User: The target is an OB domain-containing protein from Methanomassiliicoccales.

Target sequence: MNFTIKEAPGIGVEMANVKKIVDLKDREEVTMEVEVVKIFAPREFIRKDGRPGKVRNIMVKDDTGDCRLALWDDDTDLIERLGITVGSRLRCQDCYVKQTDYGTDVGKGKKGSIALI

Starting antibody Fv, numbered sequentially along each chain: VH: DVQLQESGPSLVKPSQTLSLTCSVTGDSSRLLGWSWIRKFPGNRLEYMGYVWIDGDPGYNPSLKSRISITRDTSKNQYYLDLNSVTTEDTATYYCANMFRFYWGQGTLVTVSA VL: DIVLTQSPATLSVTPGNSVSLSCRASQSIGKQLHWYQQKSHESPRLLIKYASTLESGIPSRFSGSGSGTDFTLSINSVETEDFGMYFCQQSYGDLYTFGGGTKLEIK

Here is the predicted structure of the unmutated complex.
Amino acid sequence: MNFTIKEAPGIGVEMANVKKIVDLKDREEVTMEVEVVKIFAPREFIRKDGRPGKVRNIMVKDDTGDCRLALWDDDTDLIERLGITVGSRLRCQDCYVKQTDYGTDVGKGKKGSIALI
Amino acid sequence: DVQLQESGPSLVKPSQTLSLTCSVTGDSSRLLGWSWIRKFPGNRLEYMGYVWIDGDPGYNPSLKSRISITRDTSKNQYYLDLNSVTTEDTATYYCANMFRFYWGQGTLVTVSA
Amino acid sequence: DIVLTQSPATLSVTPGNSVSLSCRASQSIGKQLHWYQQKSHESPRLLIKYASTLESGIPSRFSGSGSGTDFTLSINSVETEDFGMYFCQQSYGDLYTFGGGTKLEIK
Repeated sequence: MNFTIKEAPGIGVEMANVKKIVDLKDREEVTMEVEVVKIFAPREFIRKDGRPGKVRNIMVKDDTGDCRLALWDDDTDLIERLGITVGSRLRCQDCYVKQTDYGTDVGKGKKGSIALI
Repeated sequence: DVQLQESGPSLVKPSQTLSLTCSVTGDSSRLLGWSWIRKFPGNRLEYMGYVWIDGDPGYNPSLKSRISITRDTSKNQYYLDLNSVTTEDTATYYCANMFRFYWGQGTLVTVSA
Repeated sequence: DIVLTQSPATLSVTPGNSVSLSCRASQSIGKQLHWYQQKSHESPRLLIKYASTLESGIPSRFSGSGSGTDFTLSINSVETEDFGMYFCQQSYGDLYTFGGGTKLEIK
């Protein structure tokens, strides 16, 4: 019988930073597990310094809320590279939270990662 | 701040199409979709459907053969069309954003011969 | 469809007393349950979002609790301005639904 260890339980996946959307706080870096509700097309824009930029908005949810996941620049291609569709479940690891009066935004950033689960 | 205002006829005859407009003003740049809800005379609320700002809609199955929700993002306006109305469609109609809980003031539409 | 059943349909209370309003979902919806107040001729006013989060500007005498299928809106020391209709609404499913409402009236 072949035995496969997919991941080391407990230590590398400790739930210290895994948060539900209702518990997200401004300026945190978090891990969350969410379902994709809506994927928008990438949009191009011009930054204040004149450099081109690109953003792609994704609406995601868990059982406690919803939020906007923003993918920037080269990360806008992650949707196609990972085969993400509406209904996909995602693990968003070490992503940053920006919370305003208008809603909760989550971004991947340079340190974050997004994977299908 | 964001404000929503419904507009359209207050009286529609049976078998006609009810057409309403939601006009959105203020800073709506973070809001990605809009919904229509109605309240019947008996205080029952019904979620009718929504449209995302890219035009992708979703509808209550009980209305799916009769409803269309569309938008014009250049005007920041969102539209409800309900075909083949009967007196049972008499209600106050609201537009809303259900992610940030913004509601319009509502507009009463009476369906009567 | 996710059915939300509110009880009681009508609740008579003397100002100063406390009350609890019930909302039960036909399947688990986690914390995707919101509470509104609606007075005559007004738009629904959000009180509680995501089961227990008090909306900004809402008096602290309002509170919400529950998860899964059973949810409660509590009003501590009801004031005369609190009379009106109360609705729960779920945002878990693709189709949002509302409860039938509870009328809070003066005893």

Reply: All structures and binding changes here are computational predictions, not laboratory measurements.

User: VH D27 grazes target Y102, and VH F99 rests on target M59 and D66. Would VH D27→I + VH F99→R bind more weakly or more strongly?

Reply: Much more weakly, the prediction says, with no reliable pose. Arginine may suit the methionine poorly, but either replacement could be responsible.

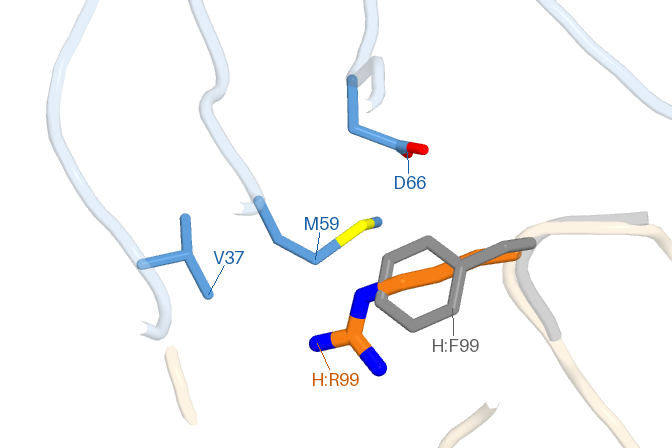
VH F99→R near target V37, M59 and D66, with the old side chain gray, the new one orange and target residues blue. The close-ups each come from a single predicted structure, whose polar contacts are dashed; the text follows the consensus of the predictions, so the two can differ.

User: VL E55 has no steady target contact. With VL E55→H, is binding tightened or loosened?

Reply: Loosened, by the look of the model, and the pose becomes uncertain. The contacts don't explain why.

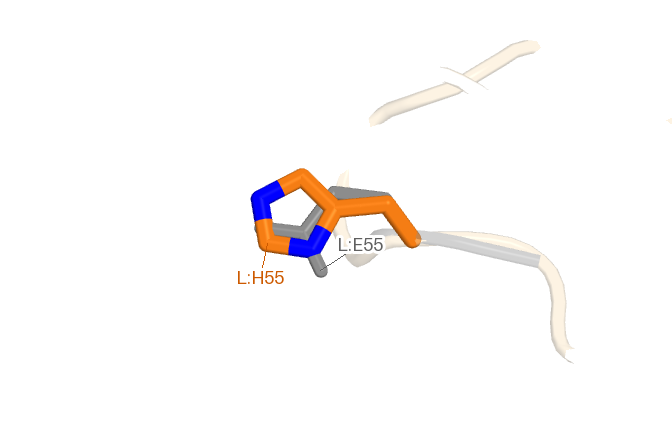
VL E55→H, with no target residue close enough to draw.

User: VH R100 lies against target Y102 and G103, hydrogen-bonding to the Y102 backbone. VL K31 touches target T64 and makes a backbone hydrogen bond with D63. Assess whether VH R100→Y + VL K31→N damages binding.

Reply: It does; predicted binding suffers, and no dependable pose emerges. Removing two positive charges near an acidic stretch of the target may be the cost.

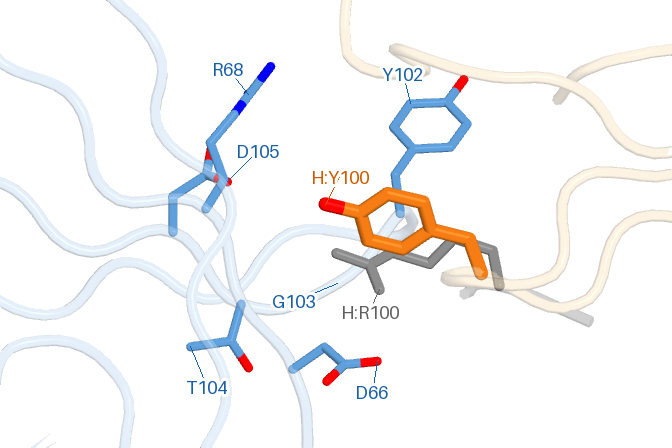
VH R100→Y near target D66, R68, Y102 and G103.

User: VH L32 packs against target F40, M59 and R68. Does VH L32→E impair binding?

Reply: No, it improves predicted binding, and this design becomes the parent. Glutamate keeps only the M59 contact, which VH F99 loses. Meanwhile VH I53 reaches target F40, VL K31 packs against target D63, and VL Q32 hydrogen-bonds to target K61. An acid plausibly suits the neighborhood of positive R68, though no salt bridge appears in this design.

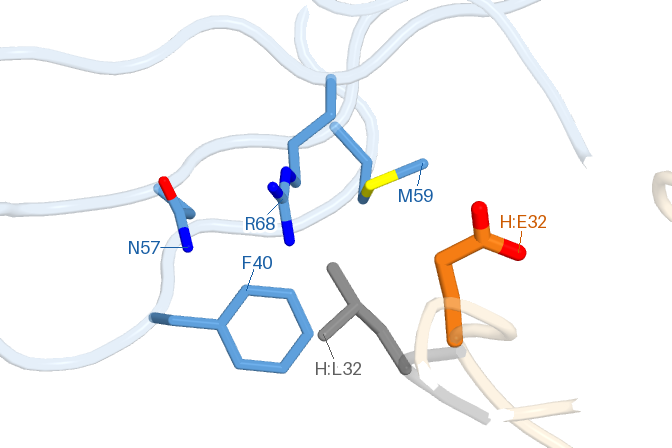
VH L32→E near target F40, M59 and R68.

User: VL Y50 lies across target T64 and G65. Explain briefly how VL Y50→M changes binding.

Reply: It sharply erodes predicted binding, leaving no trustworthy pose. A flat ring probably covers the exposed backbone around glycine better than a flexible chain does.

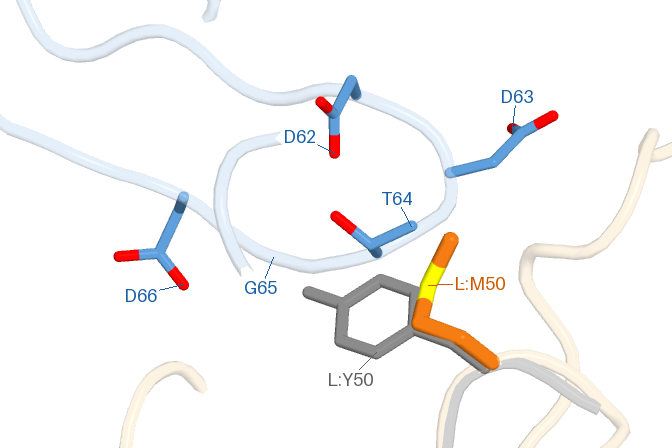
VL Y50→M near target T64, G65 and D66.

User: VH W52 contacts target V37, K38, F40 and M59. Statement: VH W52→Y would impair recognition. True?

Reply: True, recognition is predicted to be severely impaired, with no settled pose. Tyrosine is aromatic too, but likely too small to span this largely hydrophobic patch.

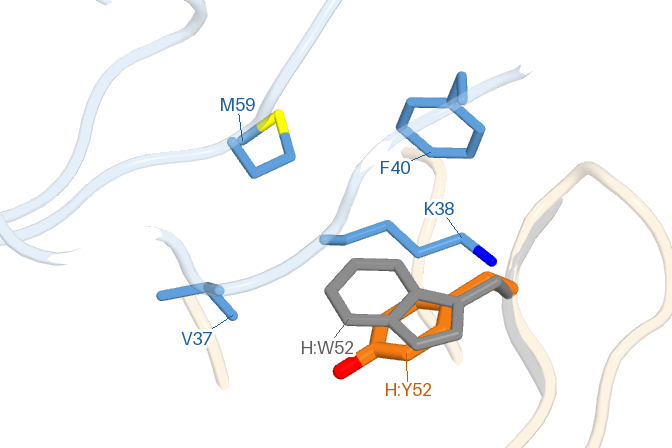
VH W52→Y near target V37, K38, F40 and M59.

User: In the parent, VH R100 salt-bridges target D66, hydrogen-bonds to the target Y102 backbone and touches G103. VL K31 leans on target D63. Would VH R100→F + VL K31→N bind more weakly or more strongly?

Reply: Far more weakly, most likely; the model cannot place it reliably. Phenylalanine can supply neither of arginine's polar bonds, though the VL replacement may also contribute.

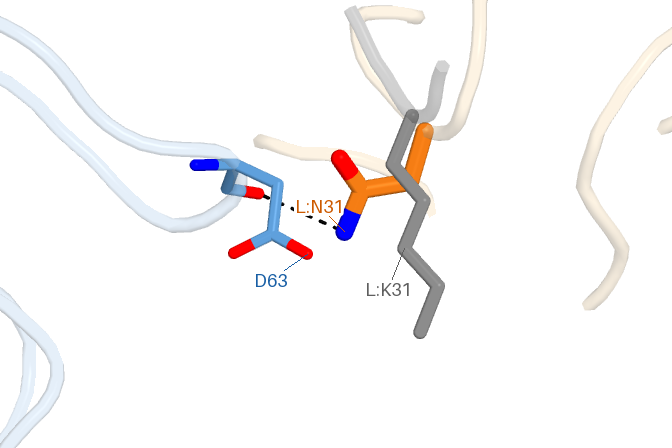
VL K31→N near target D63.

User: With VH R100→Y alone, starting from those same arginine contacts, is binding tightened or loosened?

Reply: Greatly loosened in the prediction, again without a credible pose. Replacing the arginine is enough by itself, suggesting that a ring cannot stand in for its charge and hydrogen-bonding reach.

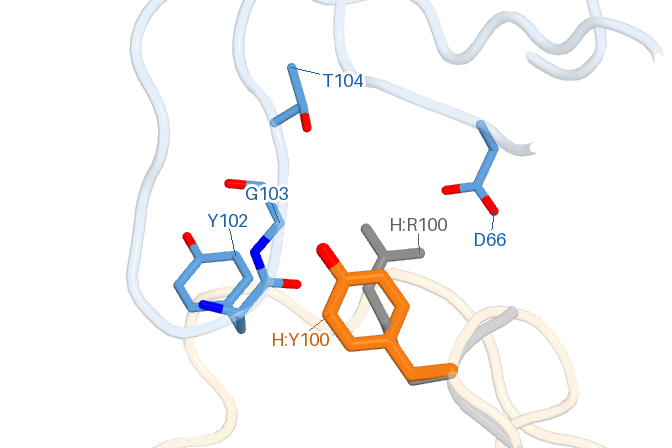
VH R100→Y near target D66, Y102 and G103.

User: VL Q32 packs against target K61 and hydrogen-bonds to it. Assess whether VL Q32→R damages binding.

Reply: It doesn't; predicted binding improves, making this the new parent. Arginine touches target K61 and D63, hydrogen-bonds to the D62 and G65 backbones, and salt-bridges D66. VH R100 gives up its own bridge to D66, and VL S91 loses a backbone hydrogen bond to K61. The arginine's fit to this acidic loop apparently outweighs those losses and the like charge of K61.

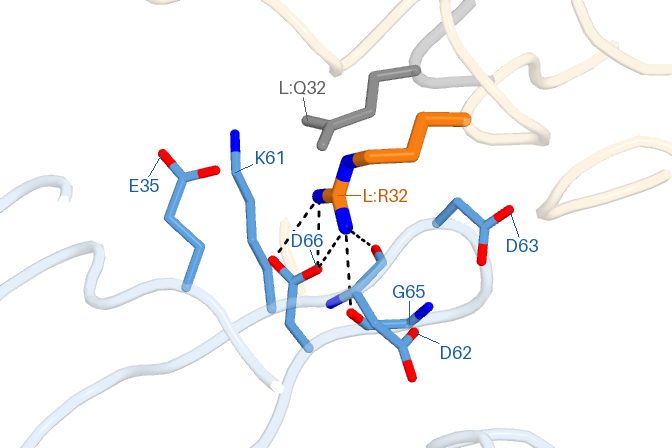
VL Q32→R near target K61, D62, D63, G65 and D66.

User: VL Y50 now hydrogen-bonds to target D66 as well as covering T64 and G65. Does VL Y50→K impair binding?

Reply: Yes, predicted binding is badly impaired. The pose shifts, leaving lysine only brushing target Q99, T100, D101 and G103, and VH D27 loses contact with target Y102. As with methionine, the missing ring seems to matter, and positive charge does not compensate.

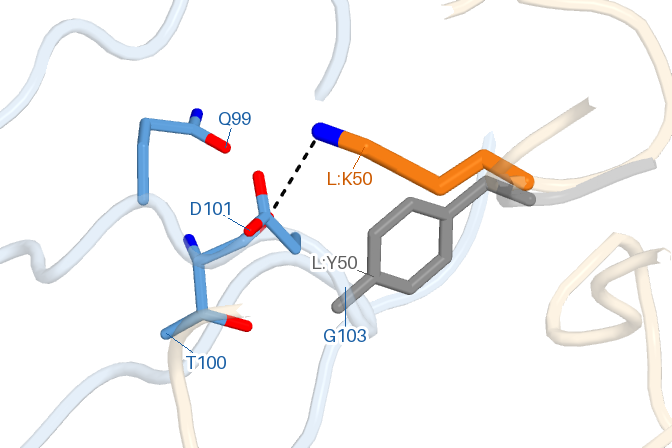
VL Y50→K near target Q99, T100, D101 and G103.

User: VH D54 salt-bridges target K38 and touches F40, while VH F99 sits against target D66. Explain briefly how VH D54→Q + VH F99→K changes binding.

Reply: It heavily erodes predicted binding, and no reliable pose remains. Glutamine cannot form the salt bridge and lysine lacks the ring, but their effects cannot be separated.

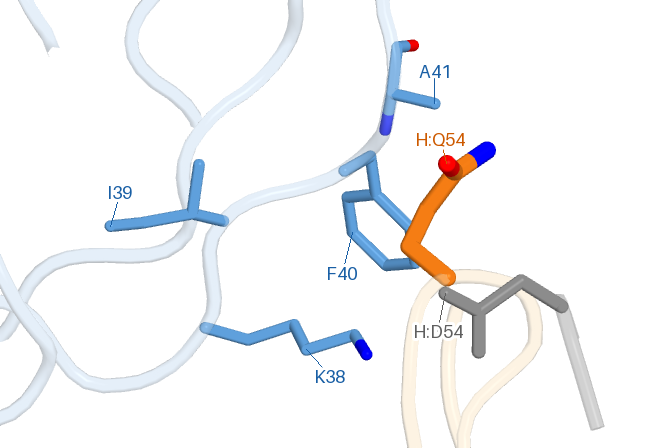
VH D54→Q near target K38 and F40.

User: VH I53 packs against target F40. Statement: VH I53→H would impair recognition. True?

Reply: True, recognition is expected to fall steeply, with the pose unresolved. Polar histidine is presumably a poorer partner for phenylalanine than branched, nonpolar isoleucine.

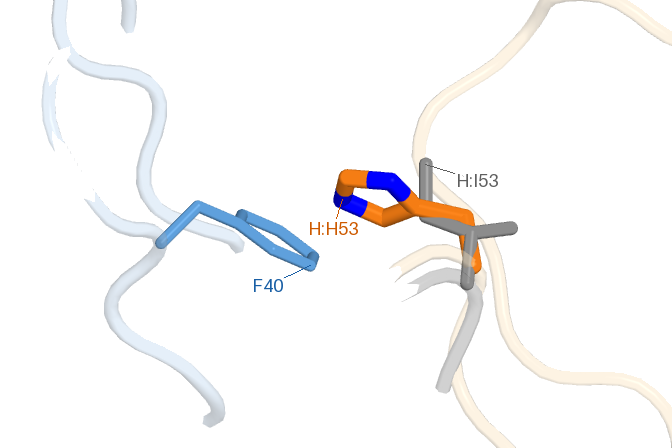
VH I53→H near target F40.

User: VH W52 still covers target V37, K38, F40 and M59. Would VH W52→L bind more weakly or more strongly?

Reply: Much more weakly, according to the model, which finds no firm pose. Together with the tyrosine result, this suggests that the patch needs tryptophan's broad surface, beyond aromatic or hydrophobic character alone.

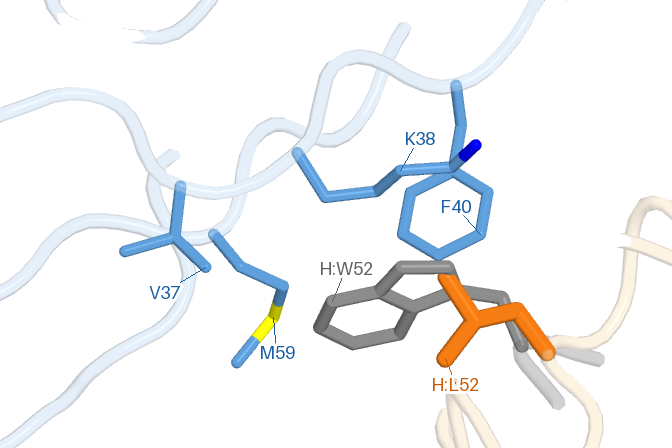
VH W52→L near target V37, K38, F40 and M59.

User: VL R32 touches target K61 and D63, bonds to the D62 and G65 backbones, and salt-bridges D66. With VL R32→N, is binding tightened or loosened?

Reply: Loosened, going by the prediction. Asparagine hydrogen-bonds to the target D63 and G65 backbones and touches T64, while VL Y92 gains contact with D63. The salt bridge is gone, however. Like glutamine, this neutral amide probably offers the acidic loop less than arginine does.

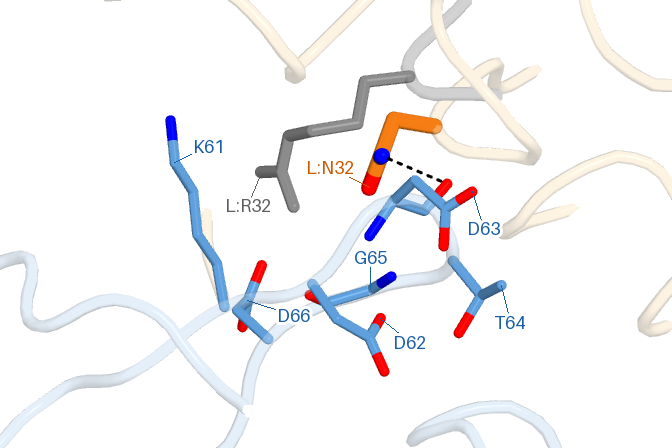
VL R32→N near target D62, D63, T64, G65 and D66.

User: VH R30 packs against target Y102 and salt-bridges D105, close to positive R68 and K98. VH Y102 has no steady target contact. Assess whether VH R30→Y + VH Y102→T damages binding.

Reply: It doesn't; computed binding improves, and both replacements pass into the parent. VH Y30 keeps the packing on target Y102, while VH T102 makes no lasting contact. Relief of charge repulsion may outweigh the lost salt bridge, but this design alone cannot assign the credit.

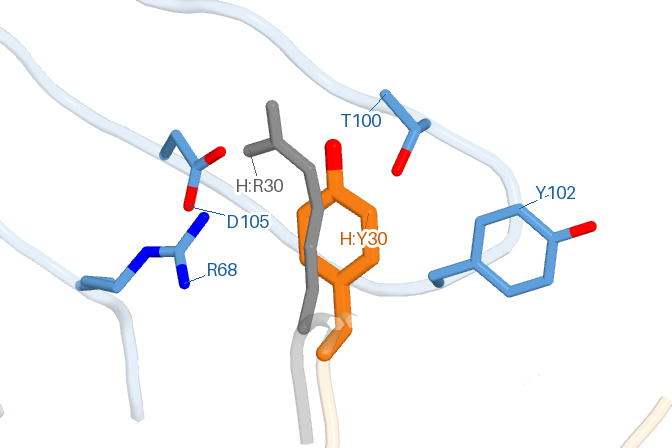
VH R30→Y near target R68, T100, Y102 and D105.

User: VH Y30 rests on target Y102. Does VH Y30→R, with VH T102 kept, impair binding?

Reply: Yes, predicted binding is impaired, so the tyrosine itself contributes. Arginine packs against target Y102 and hydrogen-bonds to its backbone, while VH R100 loses both of those contacts. The two arginines may compete for one site, whereas tyrosine leaves VH R100 its partner.

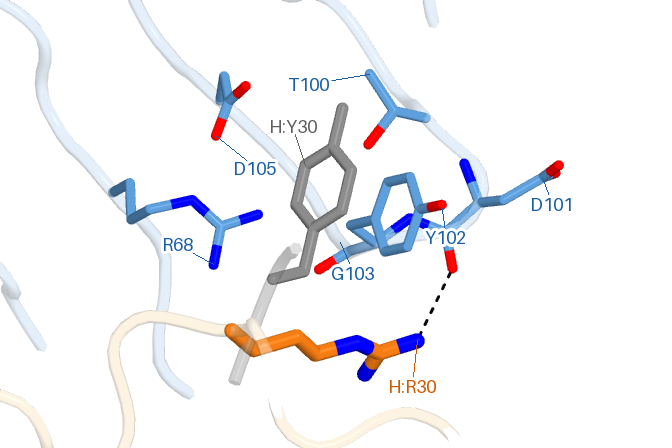
VH Y30→R near target R68, Y102, G103 and D105.

User: Which design is best overall?

Reply: The one carrying VH R30→Y + VH L32→E + VH Y102→T + VL Q32→R. It is predicted to bind far better than the starting antibody, with a confidently modelled interface in which VH E32 now salt-bridges target R68.

Its sequence: VH: DVQLQESGPSLVKPSQTLSLTCSVTGDSSYLEGWSWIRKFPGNRLEYMGYVWIDGDPGYNPSLKSRISITRDTSKNQYYLDLNSVTTEDTATYYCANMFRFTWGQGTLVTVSA VL: DIVLTQSPATLSVTPGNSVSLSCRASQSIGKRLHWYQQKSHESPRLLIKYASTLESGIPSRFSGSGSGTDFTLSINSVETEDFGMYFCQQSYGDLYTFGGGTKLEIK

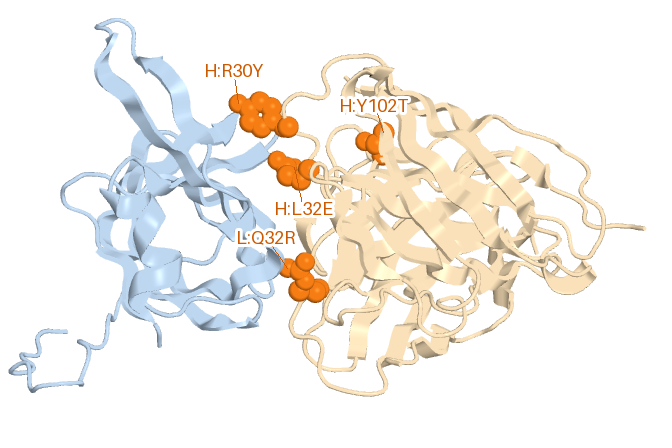
The final complex, with the target pale blue, the binder pale orange and side chains that differ from the start as orange spheres.

User: What does this target want from a binder?

Reply: On the strand surface formed by target V37, K38, F40 and M59, the predictions favor tryptophan at VH 52 and nonpolar isoleucine at VH 53. Around it, VH E32 pairs with target R68, VH D54 and D56 pair with target K38, and VH F99 rests on target M59 and D66, although only the glutamate is tested singly.

Along target D62 to D66, they favor arginine at VL 32 for backbone bonds and a salt bridge, with a tyrosine ring at VL 50. At target Y102, they favor tyrosine at VH 30 and arginine at VH 100.

They argue against smaller residues at VH 52, histidine at VH 53 or VL 55, flexible chains at VL 50, neutral amides at VL 32, rings at VH 100 and arginine at VH 30.